Substitutions in a minibinder against 2-oxoacid:ferredoxin oxidoreductase subunit gamma

The binder covered an exposed strand of the target, the loops around it and a neighbouring helical surface, where nonpolar side chains lay among charged ones. The target was 2-oxoacid:ferredoxin oxidoreductase subunit gamma from unclassified Candidatus Omnitrophota. All structures and effects on binding were computational judgements, not measurements.

Target sequence: MTGKIICSGFGGQGIMVMGKFLSYVALEGDKFTTYLPTYGAEVRGGTAHCMVTISDNEIYSPYIAEADAVIVMNEPSMRKFENRIKKEGLLIINKSLVNAKTKRDDLKIVEVPFTDIAAKLGNIKCANTVALGTYFSISSIASKKDIYSVLNKMLAGLRPEIFEVNQKAIEEGFSYDKPR

Starting binder, 70 residues: MTEEEAEREFQKVLERVKREVEELGPDAIVDVYLDATKEMLPAVMKVMVEFEELQKNAPGDVQLIIYFRP

Here is the predicted structure of the unmutated complex.
């Protein structure tokens, strides 16, 4: 299997943390993966994004022209990347910050209020982690064992309550109501 | 390669990138390729923190591309 994922949002929404977490989880599950955090001069100060490819086989082209899934944390990111998704691909939208609809009519759309959920958990900064929980649930690319193994490694040395809130964030995103 | 050896190699890459960014300034376009196995992940996690701070603070464009192999 091969998955091509773009994560995008404002600076400060932990977009690069999303890409790193996603790639580290894929590696923990013995997949080949590439991580490409992308900045350009025209996007400086506005948006950040990263490209993650996950595969059972070696990856030779880490740049993603057309993604299988895009996770957008704000409206500028949705406008930038909505046309970079394959037909019937996945668009995951932070409903807390995106009120507009995509102009695409050929995508699987998932809207979850990631920022509101994170705020209710007591740490608005974990909205990116809620979003990854939703992606892991829909994609089934990783086991919870591998997800929590990597979470523990990335948060090593931090206060235990930080791990606990991020674990709850993953579970909230994973279990958010959706059809099977 | 041991975790200590991997960390040392990644630190050499980071120091080279820092020097290139300083020399080139705002016109810098620096592409960095890292190739890492699963056993090297702890070393990658350490260097990624430093690299992200470099990317954040660089006046030019610094692009990192990491290939992970299980």
């Amino acid at each position: 299997m091969t998955g091509k994922i773009i994560c995008s949002g404002f600076g400060g929404q932990g977009i690069m943390v999303m890409g790193k977490f996603l790639s580290y989880v894929a590696l923990e599950g013995d997949k080949f993966t590439t991580y490409l955090p992308t900045y350009g001069a025209e996007v400086r100060g506005g948006t950040a994004h990263c490209m993650v490819t996950i595969s059972d086989n070696e990856i030779y082209s880490p740049y993603i022209a057309e993604a299988d899934a895009v996770i957008v944390m704000n409206e500028p990111s949705m406008r930038k990347f909505e046309n970079r998704i394959k037909k019937e691909g996945l668009l995951i939208i932070n409903k807390s910050l995106v009120n507009a609809k995509t102009k695409r009519d050929d995508l699987k759309i998932v809207e979850v209020p990631f920022t509101d959920i994170a705020a209710k958990l007591g740490n608005i900064k974990c909205a990116n982690t809620v979003a990854l929980g939703t992606y892991f649930s829909i994609s089934s690319i990783a086991s919870k064992k591998d997800i929590y193994s990597v979470l523990n490694k990335m948060l090593a040395g931090l206060r235990p309550e930080i791990f606990e809130v991020n674990q709850k964030a993953i579970e909230e995103g994973f279990s958010y109501d959706k059809p099977r | 390669m041991t975790e200590e050896e991997a960390e040392r190699e990644f630190q050499k890459v980071l120091e080279r990138v820092k020097r290139e960014v300083e020399e080139l300034g705002p016109d810098a376009i620096v592409d960095v390729y890292l190739d890492a196995t699963k056993e090297m992940l702890p070393a990658v996690m350490k260097v990624m923190v430093e690299f992200e701070e470099l990317q954040k603070n660089a006046p030019g464009d610094v692009q990192l591309i990491i290939y992970f192999r299980p």

The binder's second strand paired with the target's strand through backbone hydrogen bonds, from I66 to target Y35 and from F68 to target T33. Its second helix lay across target K20, Y24, L27 and E28. Substitutions always refer to the binder, and each trial was compared with the parent sequence, meaning the best design up to that point.

Trial 1. V44T and E52K changed the second helix, where V44 grazed target Y24 and E52 formed a salt bridge with target K20. Predicted affinity fell sharply relative to the parent sequence. K52 lay against target Y39, and the bridge was gone. Placing a positive charge near a target lysine was the likely problem, although V44T may have contributed.

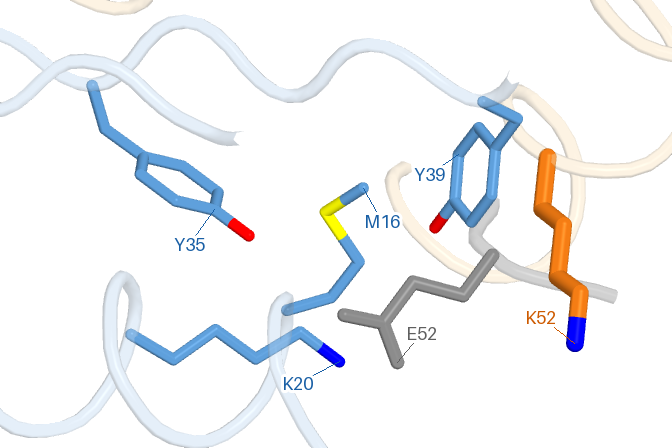
E52K near target M16, K20, Y35 and Y39, with the old side chain gray, the new one orange and target residues blue. Dashes in these pictures mark polar contacts in a single prediction; the text goes by what most predictions agree on, which may be fewer bonds.

Trial 2. K38M was paired with Y67F. On the second helix, K38 touched target L27, hydrogen-bonded to the target E28 backbone and formed a salt bridge with target D30; on the second strand, Y67 touched target T34 and P62. The pair was predicted to weaken binding greatly. Both new residues kept their packing partners, so methionine's inability to make lysine's polar contacts seemed the likelier cause.

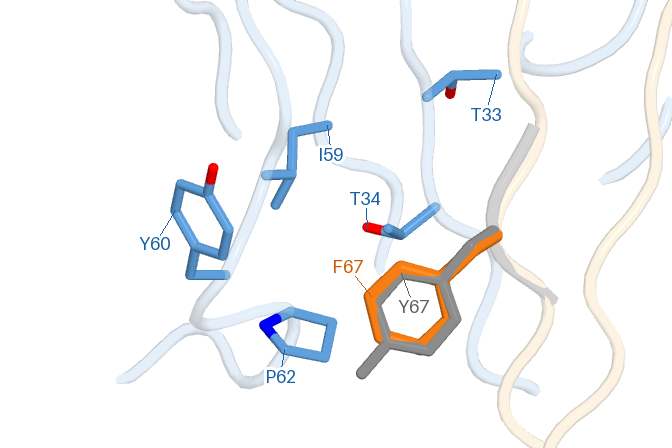
Y67F beside target T34 and P62.

Trial 3. F68A and R69A shortened two side chains on the second strand. F68 had rested against target S23, Y24, L27 and T33, and R69 against target F32. The variant was classed as a probable weaker binder. A68 kept the backbone hydrogen bond but packed only against target L27, while A69 still met target F32, suggesting that the missing aromatic ring mattered more.

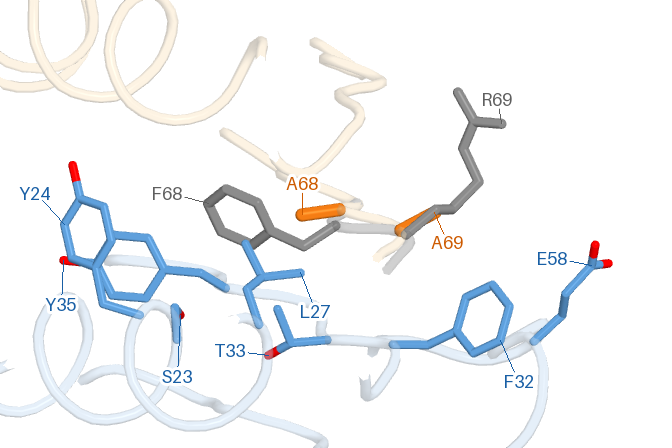
F68A and R69A with target S23, Y24, L27, F32 and T33.

Trial 4. I66Q and F68K replaced the two nonpolar residues that paired with target Y35 and T33. Computed affinity dropped. The binder shifted, with Q66 hydrogen-bonding to the target I59 backbone and K68 forming a salt bridge with target E58. These polar contacts apparently did not make up for the original strand pairing and packing.

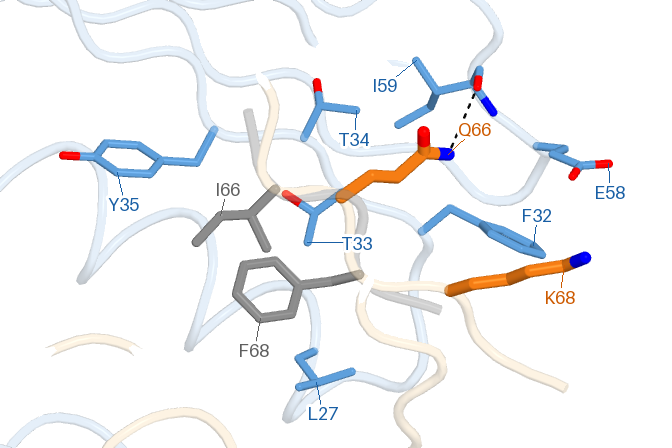
I66Q and F68K with target T33, Y35, E58 and I59.

Trial 5. V44Q and M48E altered two helix residues that lightly touched target Y24, with M48 also grazing target K20 and Y35. Binding was predicted to be much weaker. The binder could not be placed reliably, leaving its contacts unknown. Polar groups may have been poorly tolerated on this largely nonpolar helix face.

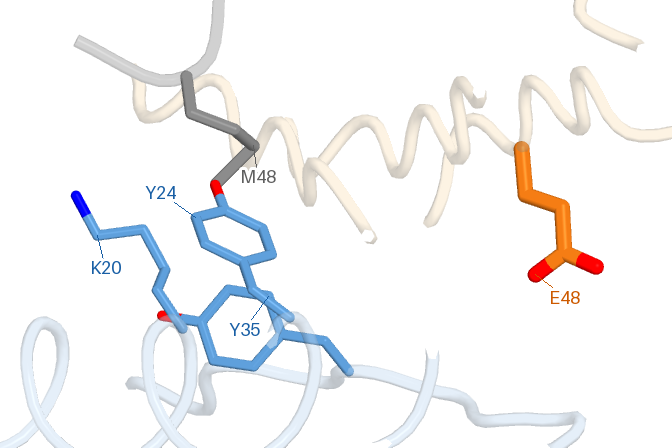
M48E near target K20, Y24 and Y35, with the variant laid onto the earlier design's pose.

Trial 6. Y33R, on the first strand, and E39D, on the second helix, replaced residues with no consistent target contact. The variant was rated a probable stronger binder and became the parent sequence. Neither new residue engaged the target. Elsewhere, E52 gained a hydrogen bond to target Y35 and Q55 one to the target P37 backbone, while F68 left target S23. Any benefit was presumably indirect and could not be assigned to either substitution.

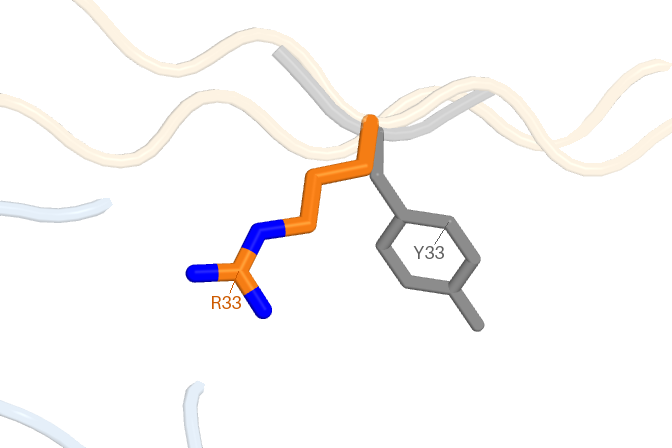
Y33R, with no target residue close enough to be drawn.

Trial 7. Y67Q and F68S removed adjacent rings, the first touching target T34 and P62, the second target Y24, L27 and T33. Modelled affinity fell steeply. Q67 made only glancing contact, and S68 hydrogen-bonded to the backbone of target K31 and F32 instead of target T33. The polar side chains probably could not replace the broad packing surface of the rings.

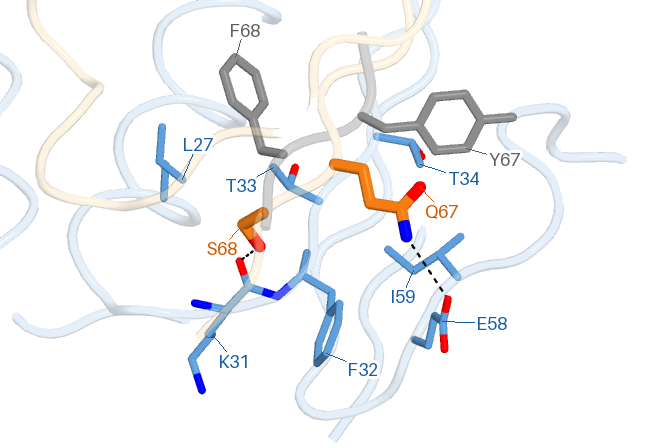
Y67Q and F68S with target L27, K31, F32, T33 and T34.

Trial 8. V17A changed a first-helix residue outside the interface, and E52D shortened the acid that engaged target K20 and Y35. The pair was predicted to strengthen binding and was carried into the parent sequence. D52 kept both the salt bridge and the hydrogen bond. L41 gained packing against target E28 and K153, and V44 against target Y24, although binder K38 and L64 lost contacts. The shorter acid may have let the helix settle more favorably, but V17A could also have contributed.

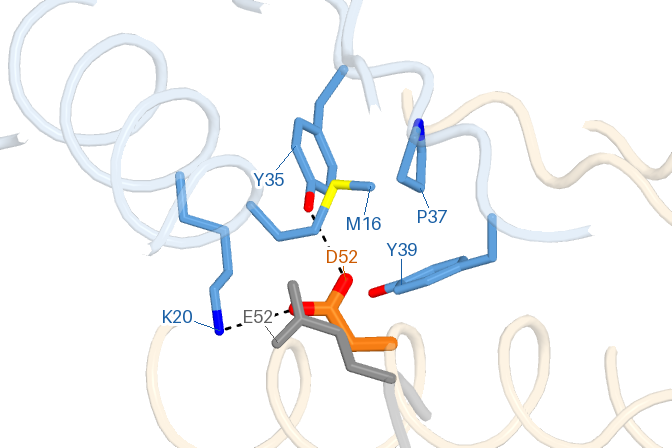
E52D beside target K20 and Y35.

Trial 9. M45P was combined with the loop substitution V62T. M45 lay against target Y24, K153 and M154, whereas V62 had no lasting contact. A much weaker binder was predicted. P45 reached only target Y24. Proline is short and lacks the backbone amide hydrogen that a helix uses, so it plausibly harmed both the packing and the helix.

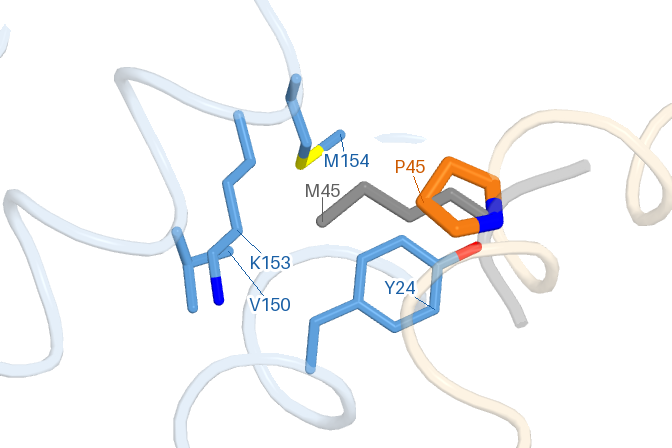
M45P with target Y24, V150, K153 and M154.

Trial 10. R19K, outside the interface on the first helix, accompanied M45P at the site facing target Y24, K153 and M154. Expected affinity fell far below that of the parent sequence. P45 again kept only target Y24, and binder M48 lost its packing against that ring. A similar loss with a different partner pointed to the proline.

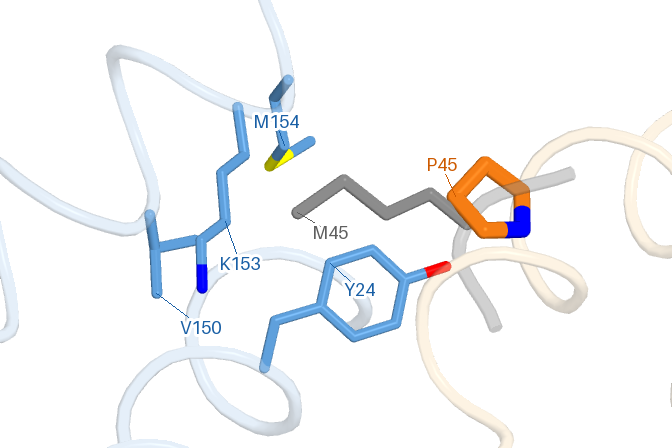
M45P near target Y24, K153 and M154.

Trial 11. M45Y put a ring at the same site, and L64M changed a strand residue that grazed target Y35, L36 and P37. The pair was predicted to weaken binding. Both kept their neighbours, but D52 lost its hydrogen bond to target Y35, and Q63 lost those to target P37 and T38. The rigid tyrosine or the longer methionine may have nudged the interface out of alignment.

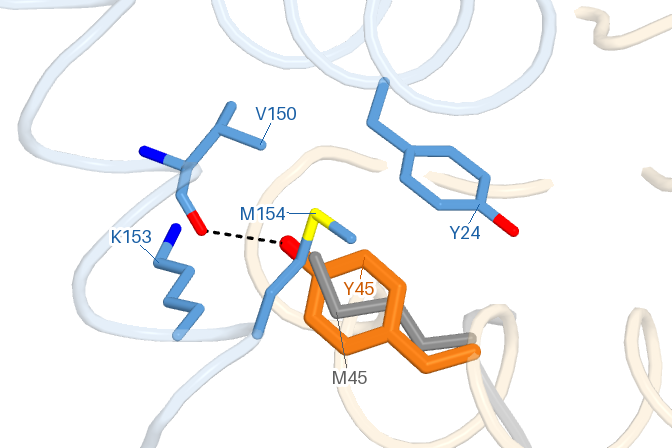
M45Y with target Y24, V150, K153 and M154.

Trial 12. R16K and R19K exchanged two first-helix arginines that made no regular contact with the target. The change was computed to be roughly neutral, and the parent sequence was retained. The lysines preserved the charge and stayed outside the interface, which probably explained the tolerance, although D52 lost its hydrogen bond to target Y35.

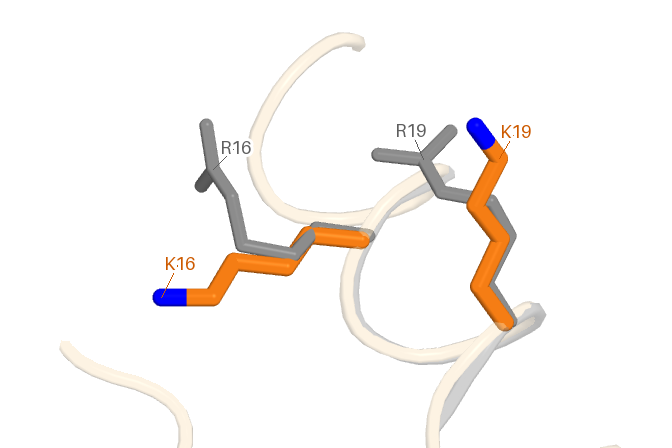
R16K and R19K, with no target residue near enough to show.

Trial 13. R16K was paired with I29V on the first strand, both at positions outside the interface. Predicted affinity stayed about level, and neither substitution was kept. The contacts were unchanged, as might be expected of conservative exchanges away from the binding face.

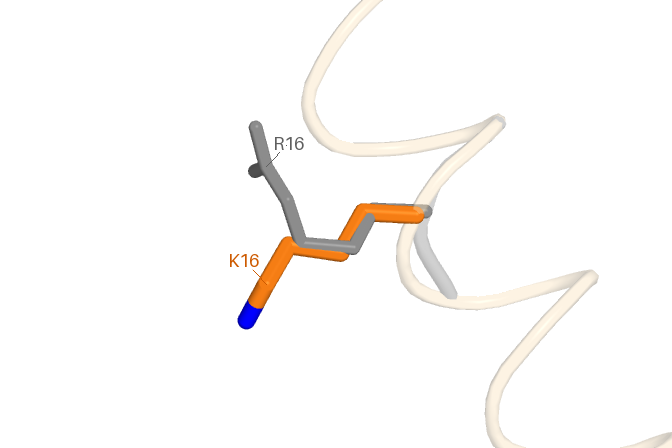
R16K, with no target residue within drawing range.

Trial 14. E20K reversed a first-helix charge outside the interface, and D52E restored the longer acid opposite target K20 and Y35. Binding was predicted to weaken. E52 kept the salt bridge and hydrogen bond, but the packing that binder L41 and V44 had gained in trial 8 disappeared. This reversal supported a preference for aspartate, although an effect of E20K could not be excluded.

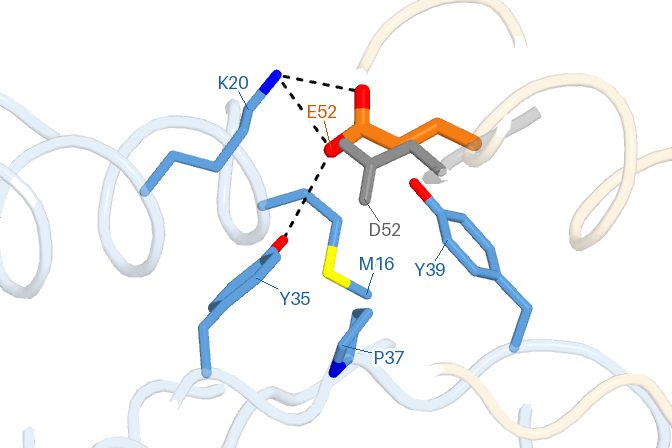
D52E beside target K20 and Y35.

Trial 15. E20K, away from the interface, was combined with M45P, replacing the methionine that met target Y24, K153 and M154. The variant was rated as probably a far weaker binder. P45 only brushed target Y24, and binder L41 and M48 lost packing. Proline was the common factor with trials 9 and 10, and thus the likeliest cause.

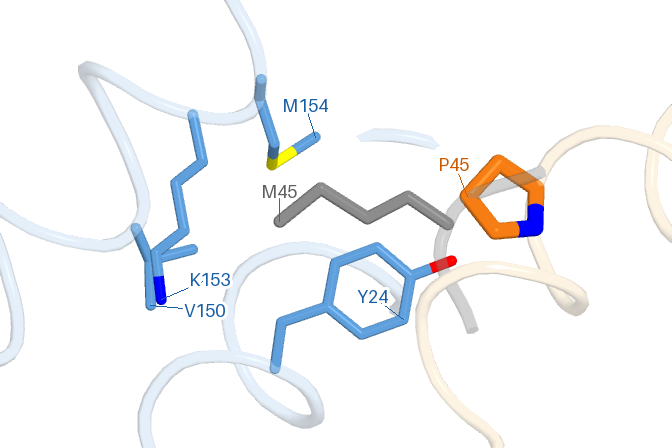
M45P alongside target Y24, V150, K153 and M154.

Trial 16. D52W and Q63Y replaced two polar residues: D52 engaged target K20 and Y35, and Q63, on the second strand, hydrogen-bonded to target T38 and the target P37 backbone. Computed affinity dropped sharply. W52 packed against target M16 and P37, while Y63 made no consistent contact. Aromatic bulk appeared to be a poor exchange for the salt bridge and hydrogen bonds, though the two effects were not separated.

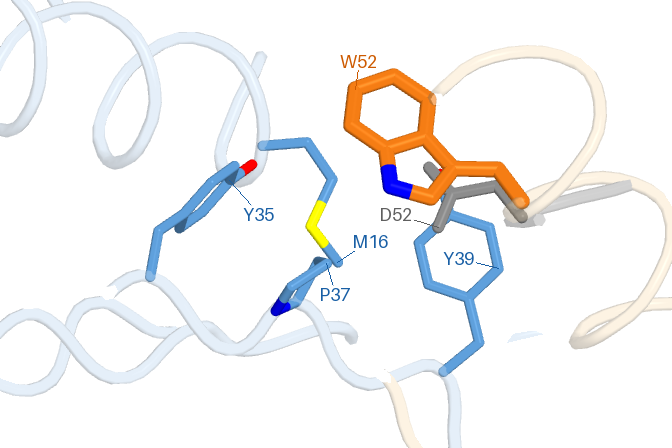
D52W near target M16, Y35, P37 and Y39, with the old binder laid onto the new pose.

Trial 17. T37Y changed a loop residue that grazed target L27, and M45W enlarged the residue facing target Y24, K153 and M154. The pair was predicted to weaken binding greatly. Y37 found no stable partner, and W45 kept target Y24 and M154 but lost target K153. As with tyrosine, a rigid ring may have fitted this site less well than flexible methionine, but T37Y could have shared the blame.

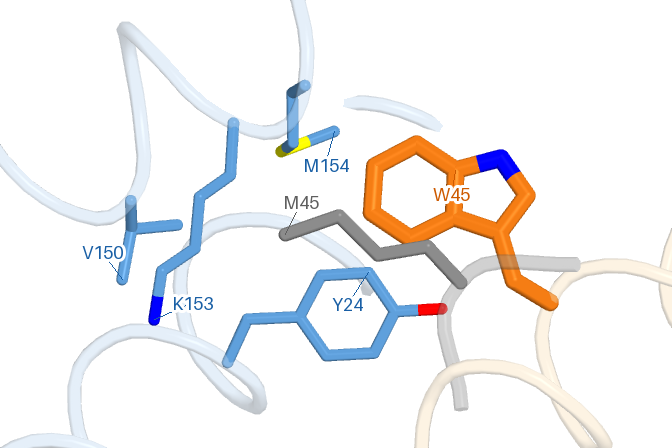
M45W with target Y24, V150, K153 and M154.

Trial 18. I65M and F68Q altered the second strand, where I65 touched target L36 and P62, and F68 touched target S23 and paired with target T33. The prediction was for a weaker binder. M65 moved to target T34, I59 and Y60, while Q68 met target D30 and lost the backbone hydrogen bond. The strand seemed to have slipped, perhaps for want of the phenylalanine ring.

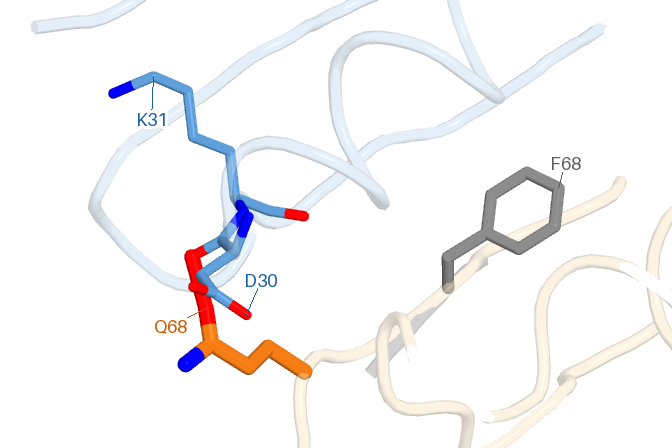
F68Q near target D30 and K31, with the old binder laid onto the new pose.

The best design overall came from trial 8 and carried V17A, Y33R, E39D and E52D. It was predicted to bind far better than the starting binder, and its interface was modelled with confidence.

Final binder: MTEEEAEREFQKVLERAKREVEELGPDAIVDVRLDATKDMLPAVMKVMVEFDELQKNAPGDVQLIIYFRP

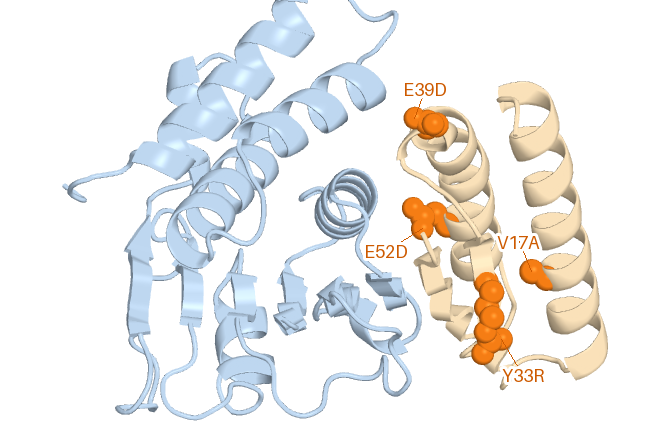
The final complex, with the target pale blue, the binder pale orange and side chains that differ from the start as orange spheres.

The predictions favored a binder strand paired with target T33 and Y35 through F68 and I66, with I65 and Y67 packing around target P62. Nonpolar or aromatic side chains suited this stretch, and every variant lacking F68 fared worse. On the second helix, they favored a nonpolar face of L41, V44, M45 and M48 around target Y24, with flexible methionine at position 45 also reaching target K153 and M154.

Polar residues flanked this core. The predictions favored an acid at binder position 52, preferably aspartate, for target K20 and Y35; glutamines at 55 and 63 for hydrogen bonds to target P37 and T38; and probably lysine at 38, beside target E28. They disfavored variants with proline or large rings at 45, lysine or tryptophan at 52, or polar replacements in the nonpolar core. Conservative changes outside the interface could be neutral, and other changes there accompanied both gains. Because substitutions were always made in pairs, these single-position preferences remained inferences.